The target was ATP synthase subunit delta from Synechocystis sp.: MKGSLYSSKIAEPYAQALIGLAQQQNLTEVFGDNLRSLLTLLQDSPDLSAVLSSPVVKDEDKKSVLRSVLGDGGNGYLLNFLMLLVDKRRIVFLEAICEQYLALLRQFTNTVLAEVTSALKLTDAQKDQVKERVKQLTGAQAVELETKVDGDILGGIVIKVGSQVFDSSLRGQLRRVGLSLGTAL

The starting design was a 92-residue minibinder: DEREEVKEVFDERAKERNFPPSKPGMAFLYILKADLEDGFDGKEMEEAERYVDGFLERLKEYFGLSDEDVDFFRETAIFLFEKYLEEEEENQ

Here is the predicted structure of the unmutated complex.
């Protein structure tokens, strides 16, 4: 991916078109699931990203790879959109398009993205508590979590929502029940 | 800025055609405008028109757009590109 500002400018019309098509078909969440998986694969596979961005790989070969990646579980309209990106030589922006679609989907569903950094992997119960706290703080209808374990933050949980950082609600609850001895590490 | 200009043109022409506005329609139109400005100049109008026709045939093939949608997008994209070319000539 080239510079994020330039890629975002080029990708934005395509992400807008894609969510509009998904809305007309009532497939916004299906597209969301597919694009989430695709984004992860692009980020985890340098070979896939290199093939799609290569000027010497034939368009039909790029299309074949995309059909294989989406597999039988992929939506036909989404696959056709990816074929359009190859035809128009815009497939190199696919990662940015996925990111912008998912951001639009979160806006559409009144969903906030909360980036959570913790010293230890969160349990499912802890994730549910974080989601409820973020709903209360933001008024959002739903919350998606991106969790990261960072042992260097000796204890506690850091929650980032947009430009705001919150950590006191979970920490305060842990202190109240006497967990401060366990988190002072 | 350019989004607002495209929106104004889209809304105006949709009213004239009694064509209900749609978010996907405007986004496809913005894509066409951006591609034309990046890829063509005033000496290449025939090439630009062929590009638009080819793009819209892909949209029709891949997404099942109506002939009325295609006609609307074609007319509006060419209008926007011609307006862009006039502004470029004035600015040199």
């Amino acid at each position: 991916m080239k510079g994020s500002l330039y890629s975002s400018k080029i990708a934005e019309p395509y992400a807008q078109a894609l969510i509009g098509l998904a809305q007309q078909q009532n497939l916004t969440e299906v597209f969301g699931d597919n694009l989430r998986s695709l984004l992860t694969l692009l980020q985890d596979s340098p070979d896939l990203s290199a093939v799609l961005s290569s000027p010497v790989v034939k368009d039909e070969d790029k299309k074949s790879v995309l059909r294989s990646v989406l597999g039988d579980g992929g939506n036909g309209y989404l696959l056709n959109f990816l074929m359009l990106l190859v035809d128009k030589r815009r497939i190199v922006f696919l990662e940015a398009i996925c990111e912008q679609y998912l951001a639009l989907l979160r806006q559409f569903t009144n969903t906030v993205l909360a980036e959570v950094t913790s010293a230890l992997k969160l349990t499912d119960a802890q994730k549910d508590q974080v989601k409820e706290r973020v709903k209360q703080l933001t008024g959002a209808q739903a919350v998606e979590l991106e969790t990261k374990v960072d042992g260097d933050i000796l204890g506690g949980i850091v929650i980032k929502v947009g430009s705001q950082v919150f950590d006191s609600s979970l920490r305060g609850q842990l202190r109240r029940v006497g967990l401060s001895l366990g988190t002072a590490l | 800025d350019e989004r607002e200009e495209v929106k104004e043109v889209f809304d105006e022409r949709a009213k004239e055609r009694n064509f209900p506005p749609s978010k996907p329609g405007m986004a496809f139109l913005y894509i066409l405008k951006a591609d034309l400005e990046d890829g063509f100049d005033g000496k290449e109008m025939e090439e630009a028109e062929r590009y638009v026709d080819g793009f819209l045939e892909r949209l029709k093939e891949y997404f099942g757009l109506s002939d009325e949608d295609v006609d609307f997008f074609r007319e509006t994209a060419i209008f926007l590109f011609e307006k862009y070319l006039e502004e470029e000539e004035e600015n040199q």

The site was a largely helical surface of the target. Helix 2 of the binder lay along target residues Pro13, Tyr14, Gln16, Ala17, Gly20, Leu21 and Gln24, while helix 3 covered Asn80, Phe81, Met83 and Leu84 and also reached Leu21. The target's Glu12, Asp87, Lys88 and Arg90 supplied the charged contacts. All structures were predicted, and every binding outcome was inferred from them rather than measured. Each mutant was made from, and compared with, the best design at that point, called the baseline.

## Mutant 1: Phe28→Ala

Phe28→Ala lowered predicted affinity. The phenylalanine, on binder helix 2, had rested against target Ala17 and Leu21, whereas alanine kept no consistent contact, and the binder shifted. Binder Arg3, Met26 and Ala27 gained contacts with target Pro13, Gln24 and Leu21, respectively, while binder Pro24, Ala27 and Tyr30 lost theirs with target Gly20, Ala17 and Pro13. A methyl group was probably too short to reach the nonpolar surface the ring had covered.

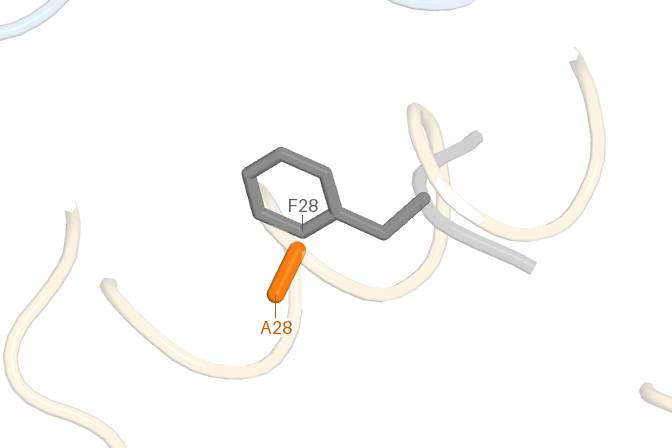
Phe28→Ala, with the old binder overlaid on the new pose, the old side chain gray and the new one orange; target residues, otherwise blue, are too distant to be drawn. Dashes in these pictures mark polar contacts in a single prediction; a bond that most other predictions lack is treated as absent in the text.

## Mutant 2: Phe63→Val

Phe63→Val was expected to hurt binding severely. In the baseline, this helix 3 ring sat against target Leu21, Asn80 and Phe81, bridging separate stretches of the target chain. With valine, the binder could not be placed reliably, suggesting that a short, branched side chain could not span that space.

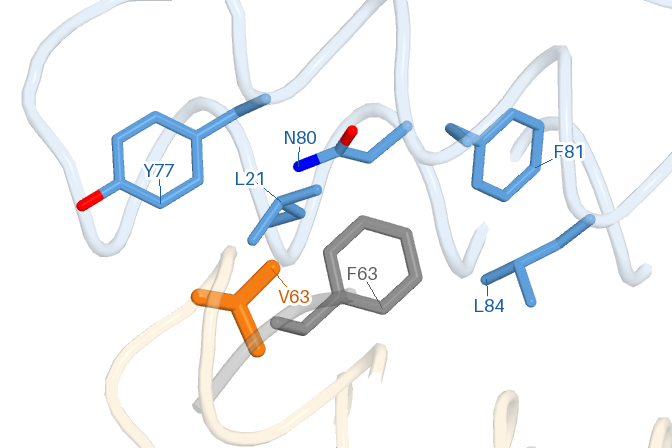
Phe63→Val, with target Leu21, Tyr77, Asn80, Phe81 and Leu84.

## Mutant 3: Phe63→Ser

Predicted affinity was much lower with Phe63→Ser. No dependable complex emerged, so the serine's contacts could not be assigned. A small polar group would offer little to target Leu21 and Phe81 in place of the aromatic ring.

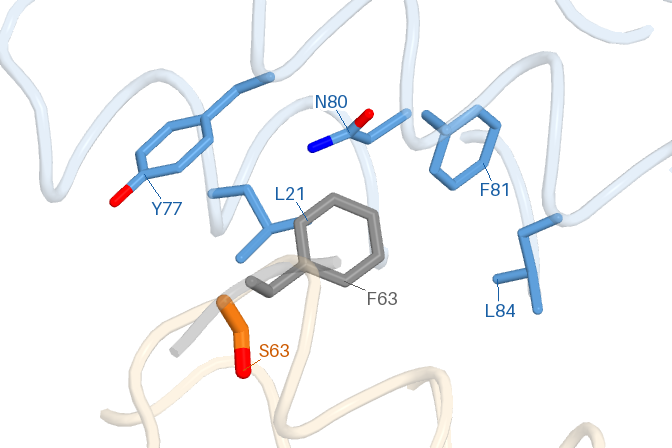
Phe63→Ser overlaid on the baseline pose, with target Leu21, Tyr77, Asn80, Phe81 and Leu84.

## Mutant 4: Lys23→Val

The modelled interface deteriorated sharply with Lys23→Val. The lysine, on binder helix 2, had only grazed target Gln23, yet replacing it left the binding mode uncertain. So marginal a contact did not explain so large a loss.

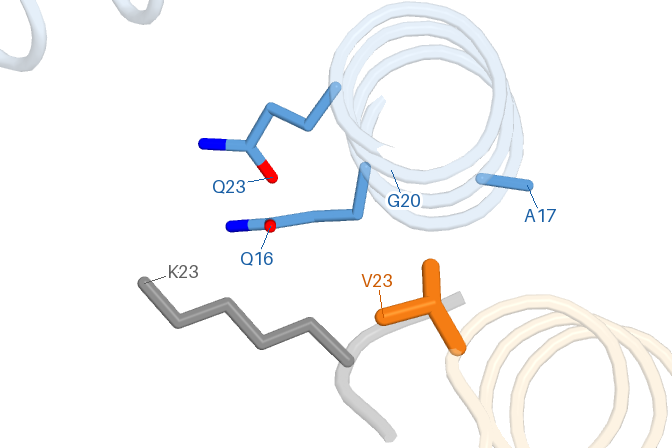
Lys23→Val superimposed on the baseline pose, with target Gln16, Ala17, Gly20 and Gln23.

## Mutant 5: Phe63→Leu

Phe63→Leu greatly reduced predicted affinity. Leucine kept the position hydrophobic but gave no reliable docking arrangement. Hydrophobicity alone therefore seemed insufficient beside target Leu21, Asn80 and Phe81, where the size and flat face of phenylalanine may have mattered.

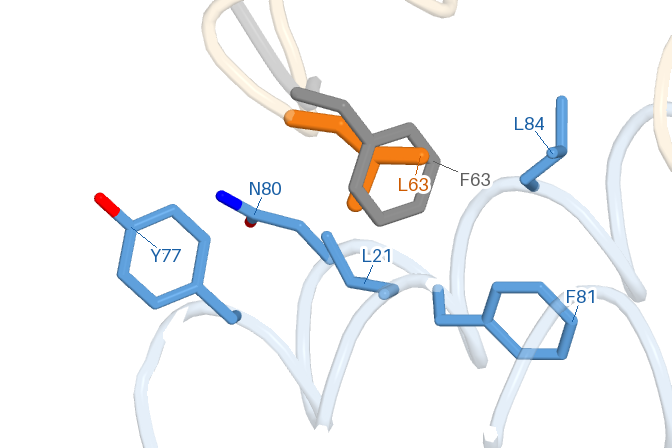
Phe63→Leu, shown with target Leu21, Tyr77, Asn80, Phe81 and Leu84.

## Mutant 6: Lys23→Leu

Lys23→Leu was expected to hurt considerably, and the binder's position became uncertain. Leucine suits helices better than valine, so poor helix formation was an unlikely common cause. Both changes replaced a charged side chain with a nonpolar one, hinting that polarity mattered here, although the lysine's faint contact with target Gln23 offered no mechanism.

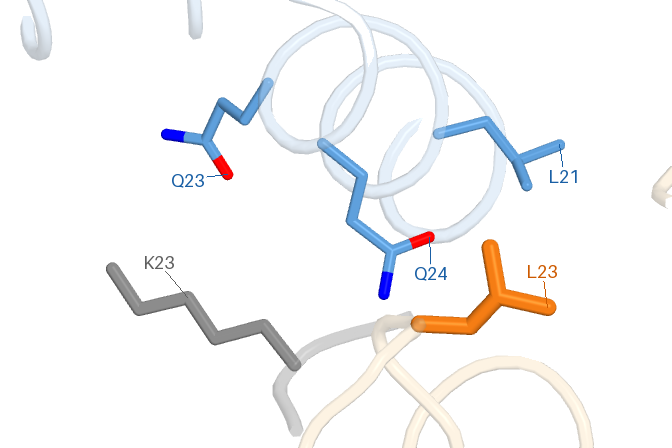
Lys23→Leu overlaid on the baseline pose, with target Leu21, Gln23 and Gln24.

## Mutant 7: Asp35→Tyr

With Asp35→Tyr, predicted affinity fell steeply. The aspartate on binder helix 2 had formed a salt bridge with target Arg90, and the mutant had no trustworthy bound structure. Loss of the negative charge, the added bulk, or both could have been responsible.

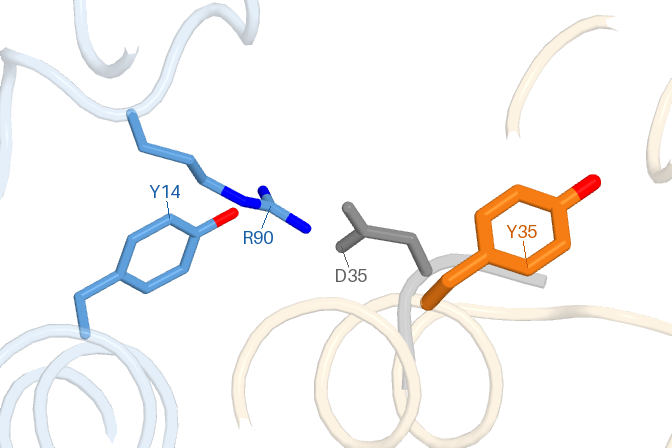
Asp35→Tyr placed on the baseline pose, with target Tyr14 and Arg90.

## Mutant 8: Phe63→Glu

Phe63→Glu caused a large deterioration of the modelled interface. The binder again lacked a well-defined placement. A carboxylate would be costly to bury beside target Leu21 and Phe81, but valine, serine and leucine had also fared badly, making the missing ring the simplest shared explanation.

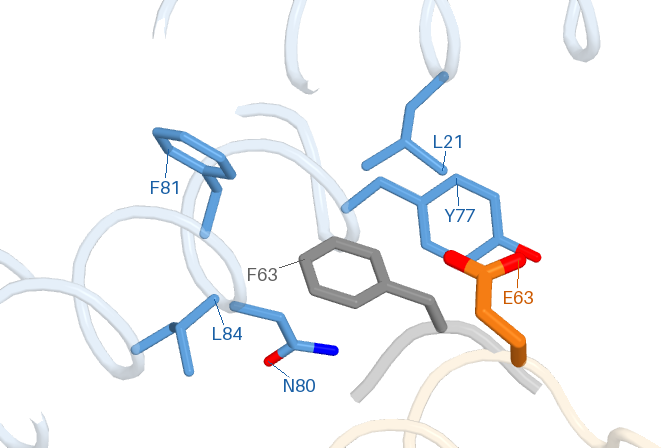
Phe63→Glu superimposed on the baseline pose, with target Leu21, Tyr77, Asn80, Phe81 and Leu84.

## Mutant 9: Tyr62→Thr

Predicted affinity was far lower for Tyr62→Thr. The tyrosine on binder helix 3 had lain against target Asn80, Met83 and Leu84, with a backbone hydrogen bond to Asn80 and a further hydrogen bond to Asp87. The mutant could not be docked with confidence. Threonine retains a hydroxyl but presumably lacked both the reach and the broad packing surface of tyrosine.

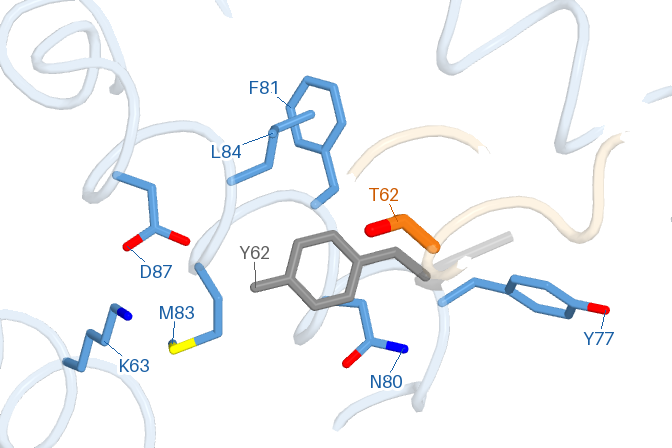
Tyr62→Thr, with target residues including Asn80, Met83, Leu84 and Asp87.

## Mutant 10: Phe28→Leu

Phe28→Leu was expected to hurt binding. Like alanine, leucine did not maintain the ring's contacts with target Ala17 and Leu21. Binder Ile31 gained a contact with target Ala17, apparently too little to compensate. The starting design remained the baseline.

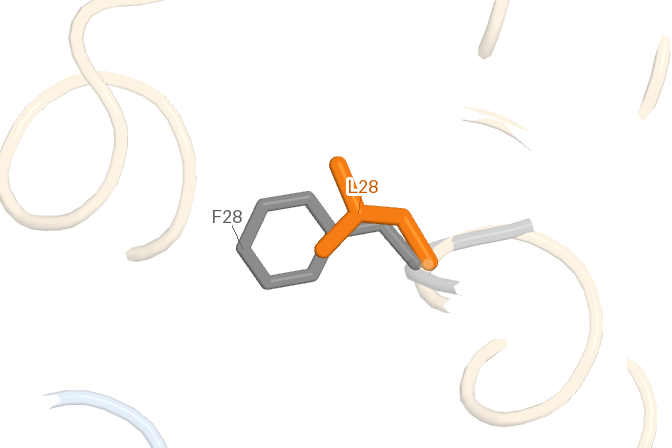
Phe28→Leu, with the old binder overlaid on the new pose and no target residue near enough to be drawn.

## Mutant 11: Ile31→Val

Ile31→Val gave much higher predicted affinity and became the baseline. Valine, one carbon smaller, kept this helix 2 position against target Pro13 and Tyr14. Further along the helix, binder Ala34, Asp35 and Asp38 gained packing with target Pro13, Tyr14 and Tyr6, respectively. Binder Arg3 lost its salt bridge to target Glu12, and binder Pro24 its contact with target Gly20. The smaller side chain may have let this part of helix 2 settle closer to the target, outweighing those losses.

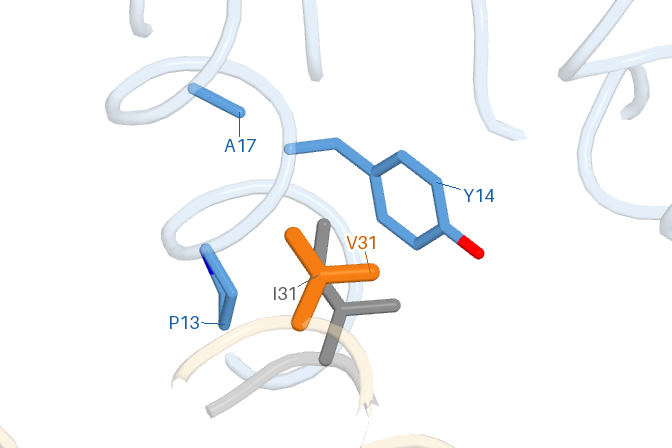
Ile31→Val, with target Pro13, Tyr14 and Ala17.

## Mutant 12: Gly54→Trp

Gly54→Trp left predicted affinity essentially unchanged and was not kept. The glycine on binder helix 3 had scarcely reached target Lys88, while tryptophan lay against both Asp87 and Lys88. Binder Ala27 also gained contacts with target Gly20 and Leu21. However, binder Asp35 switched its salt bridge from target Arg90 to Lys88 and stopped packing against Tyr14, and binder Asp38 lost a hydrogen bond to target Tyr6. The gains and losses appeared to cancel.

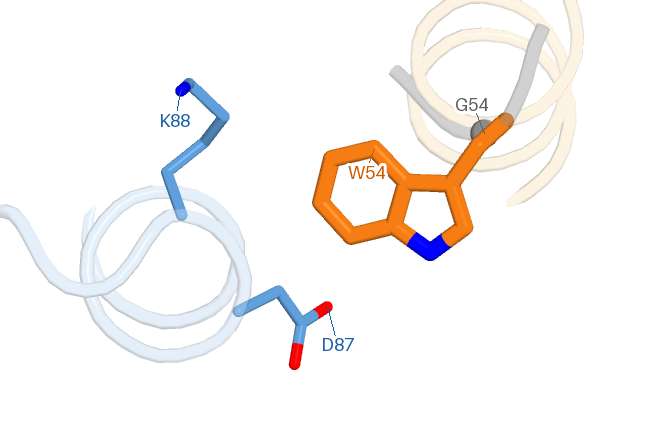
Gly54→Trp, with target Asp87 and Lys88.

## Mutant 13: Pro24→Val

The modelled interface improved with Pro24→Val, which joined Ile31→Val in the baseline. Proline had contacted target Leu21 and Gln24, and valine retained only Leu21, so the contacts alone did not account for the gain. Valine may have fitted the leucine better, or eased the backbone constraint that proline imposed on binder helix 2.

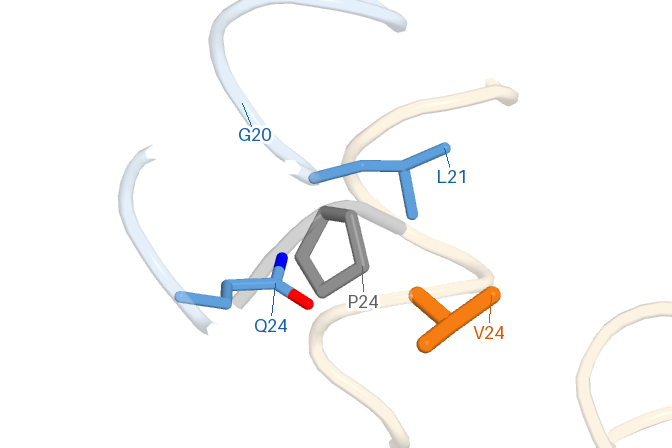
Pro24→Val, with target Gly20, Leu21 and Gln24.

## Mutant 14: Phe28→Gln

Phe28→Gln was expected to hurt greatly. In this baseline the ring contacted target Phe81 and Leu84 as well as Ala17 and Leu21, and glutamine yielded no convincing complex. A polar amide was probably a poor match for that nonpolar patch. The loss exceeded those with alanine and leucine, though they had been tested on a different baseline.

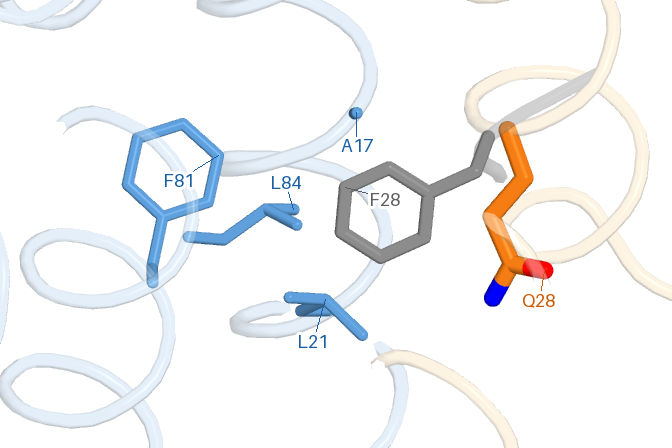
Phe28→Gln overlaid on the baseline pose, with target Ala17, Leu21, Phe81 and Leu84.

## Mutant 15: Ala27→Tyr

Predicted affinity was about the same with Ala27→Tyr, and the baseline was retained. Alanine on binder helix 2 had only brushed target Ala17 and Gln24, whereas tyrosine spread across Ala17, Gly20, Leu21 and Gln24. There was evidently room for a ring, but the contacts did not show why the extra packing brought no benefit.

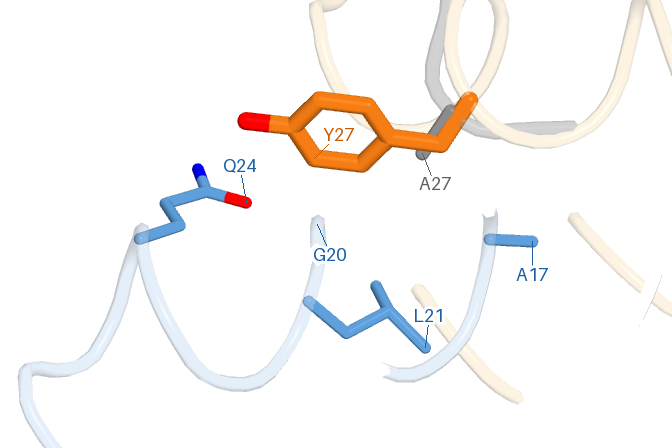
Ala27→Tyr, with target Ala17, Gly20, Leu21 and Gln24.

## Mutant 16: Gly54→Tyr

With Gly54→Tyr the modelled interface deteriorated, and the change was dropped. In place of glycine's glancing contact with target Lys88, tyrosine hydrogen-bonded to the backbone of target Asp87. Target Lys88 gained a salt bridge with binder Asp35 and a hydrogen bond with binder Tyr51, and binder Ala27 met target Gly20. Meanwhile, binder Asp35 lost its packing against target Tyr14, and binder Asp38 lost its hydrogen bond to target Tyr6 and its contact with Ile10. As with tryptophan, new contacts near target Lys88 seemed to come at the expense of those along binder helix 2, here at a net cost.

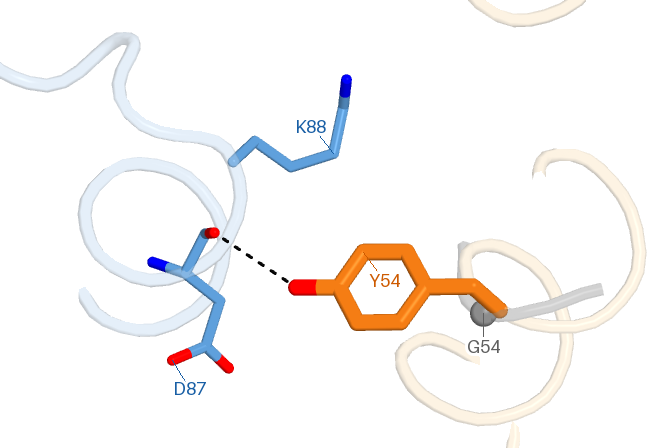
Gly54→Tyr, with target Asp87 and Lys88.

## Final design

The best design carried Pro24→Val/Ile31→Val and had much higher predicted affinity than the start, with a confidently modelled interface: DEREEVKEVFDERAKERNFPPSKVGMAFLYVLKADLEDGFDGKEMEEAERYVDGFLERLKEYFGLSDEDVDFFRETAIFLFEKYLEEEEENQ

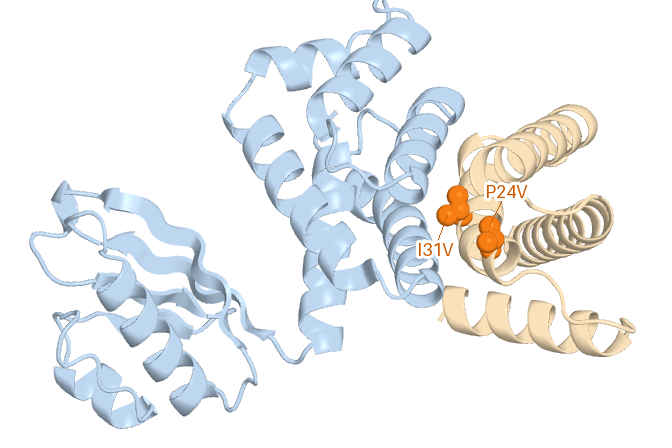
The final complex, with the target pale blue, the binder pale orange and the side chains of Pro24→Val/Ile31→Val as orange spheres.

The predictions favored an aromatic core on the binder: Phe28 against target Ala17, Leu21, Phe81 and Leu84; Phe63 against target Leu21, Tyr77, Asn80 and Phe81; and Tyr62 covering target Met83 and Leu84 while hydrogen-bonding to Asn80 and Asp87. Beside this core, they favored compact nonpolar side chains, with binder Val31 on target Pro13 and Tyr14 and binder Val24 on target Leu21.

Acidic residues complemented target Arg90. Binder Asp35 and Asp38 both formed salt bridges with it and hydrogen-bonded to target Tyr14 and Tyr6, respectively, although only position 35 was varied. Lysine was preferred at binder position 23, which in the final model rested against target Gln24 and made a backbone hydrogen bond to it.

On the binder, the predictions argued against non-aromatic replacements at 28, 62 and 63, valine or leucine at 23, and tyrosine at 35. Large rings at 27 or 54 added contacts but were neutral at best. The models instead favored keeping the existing rings and charges, with valine at 24 and 31.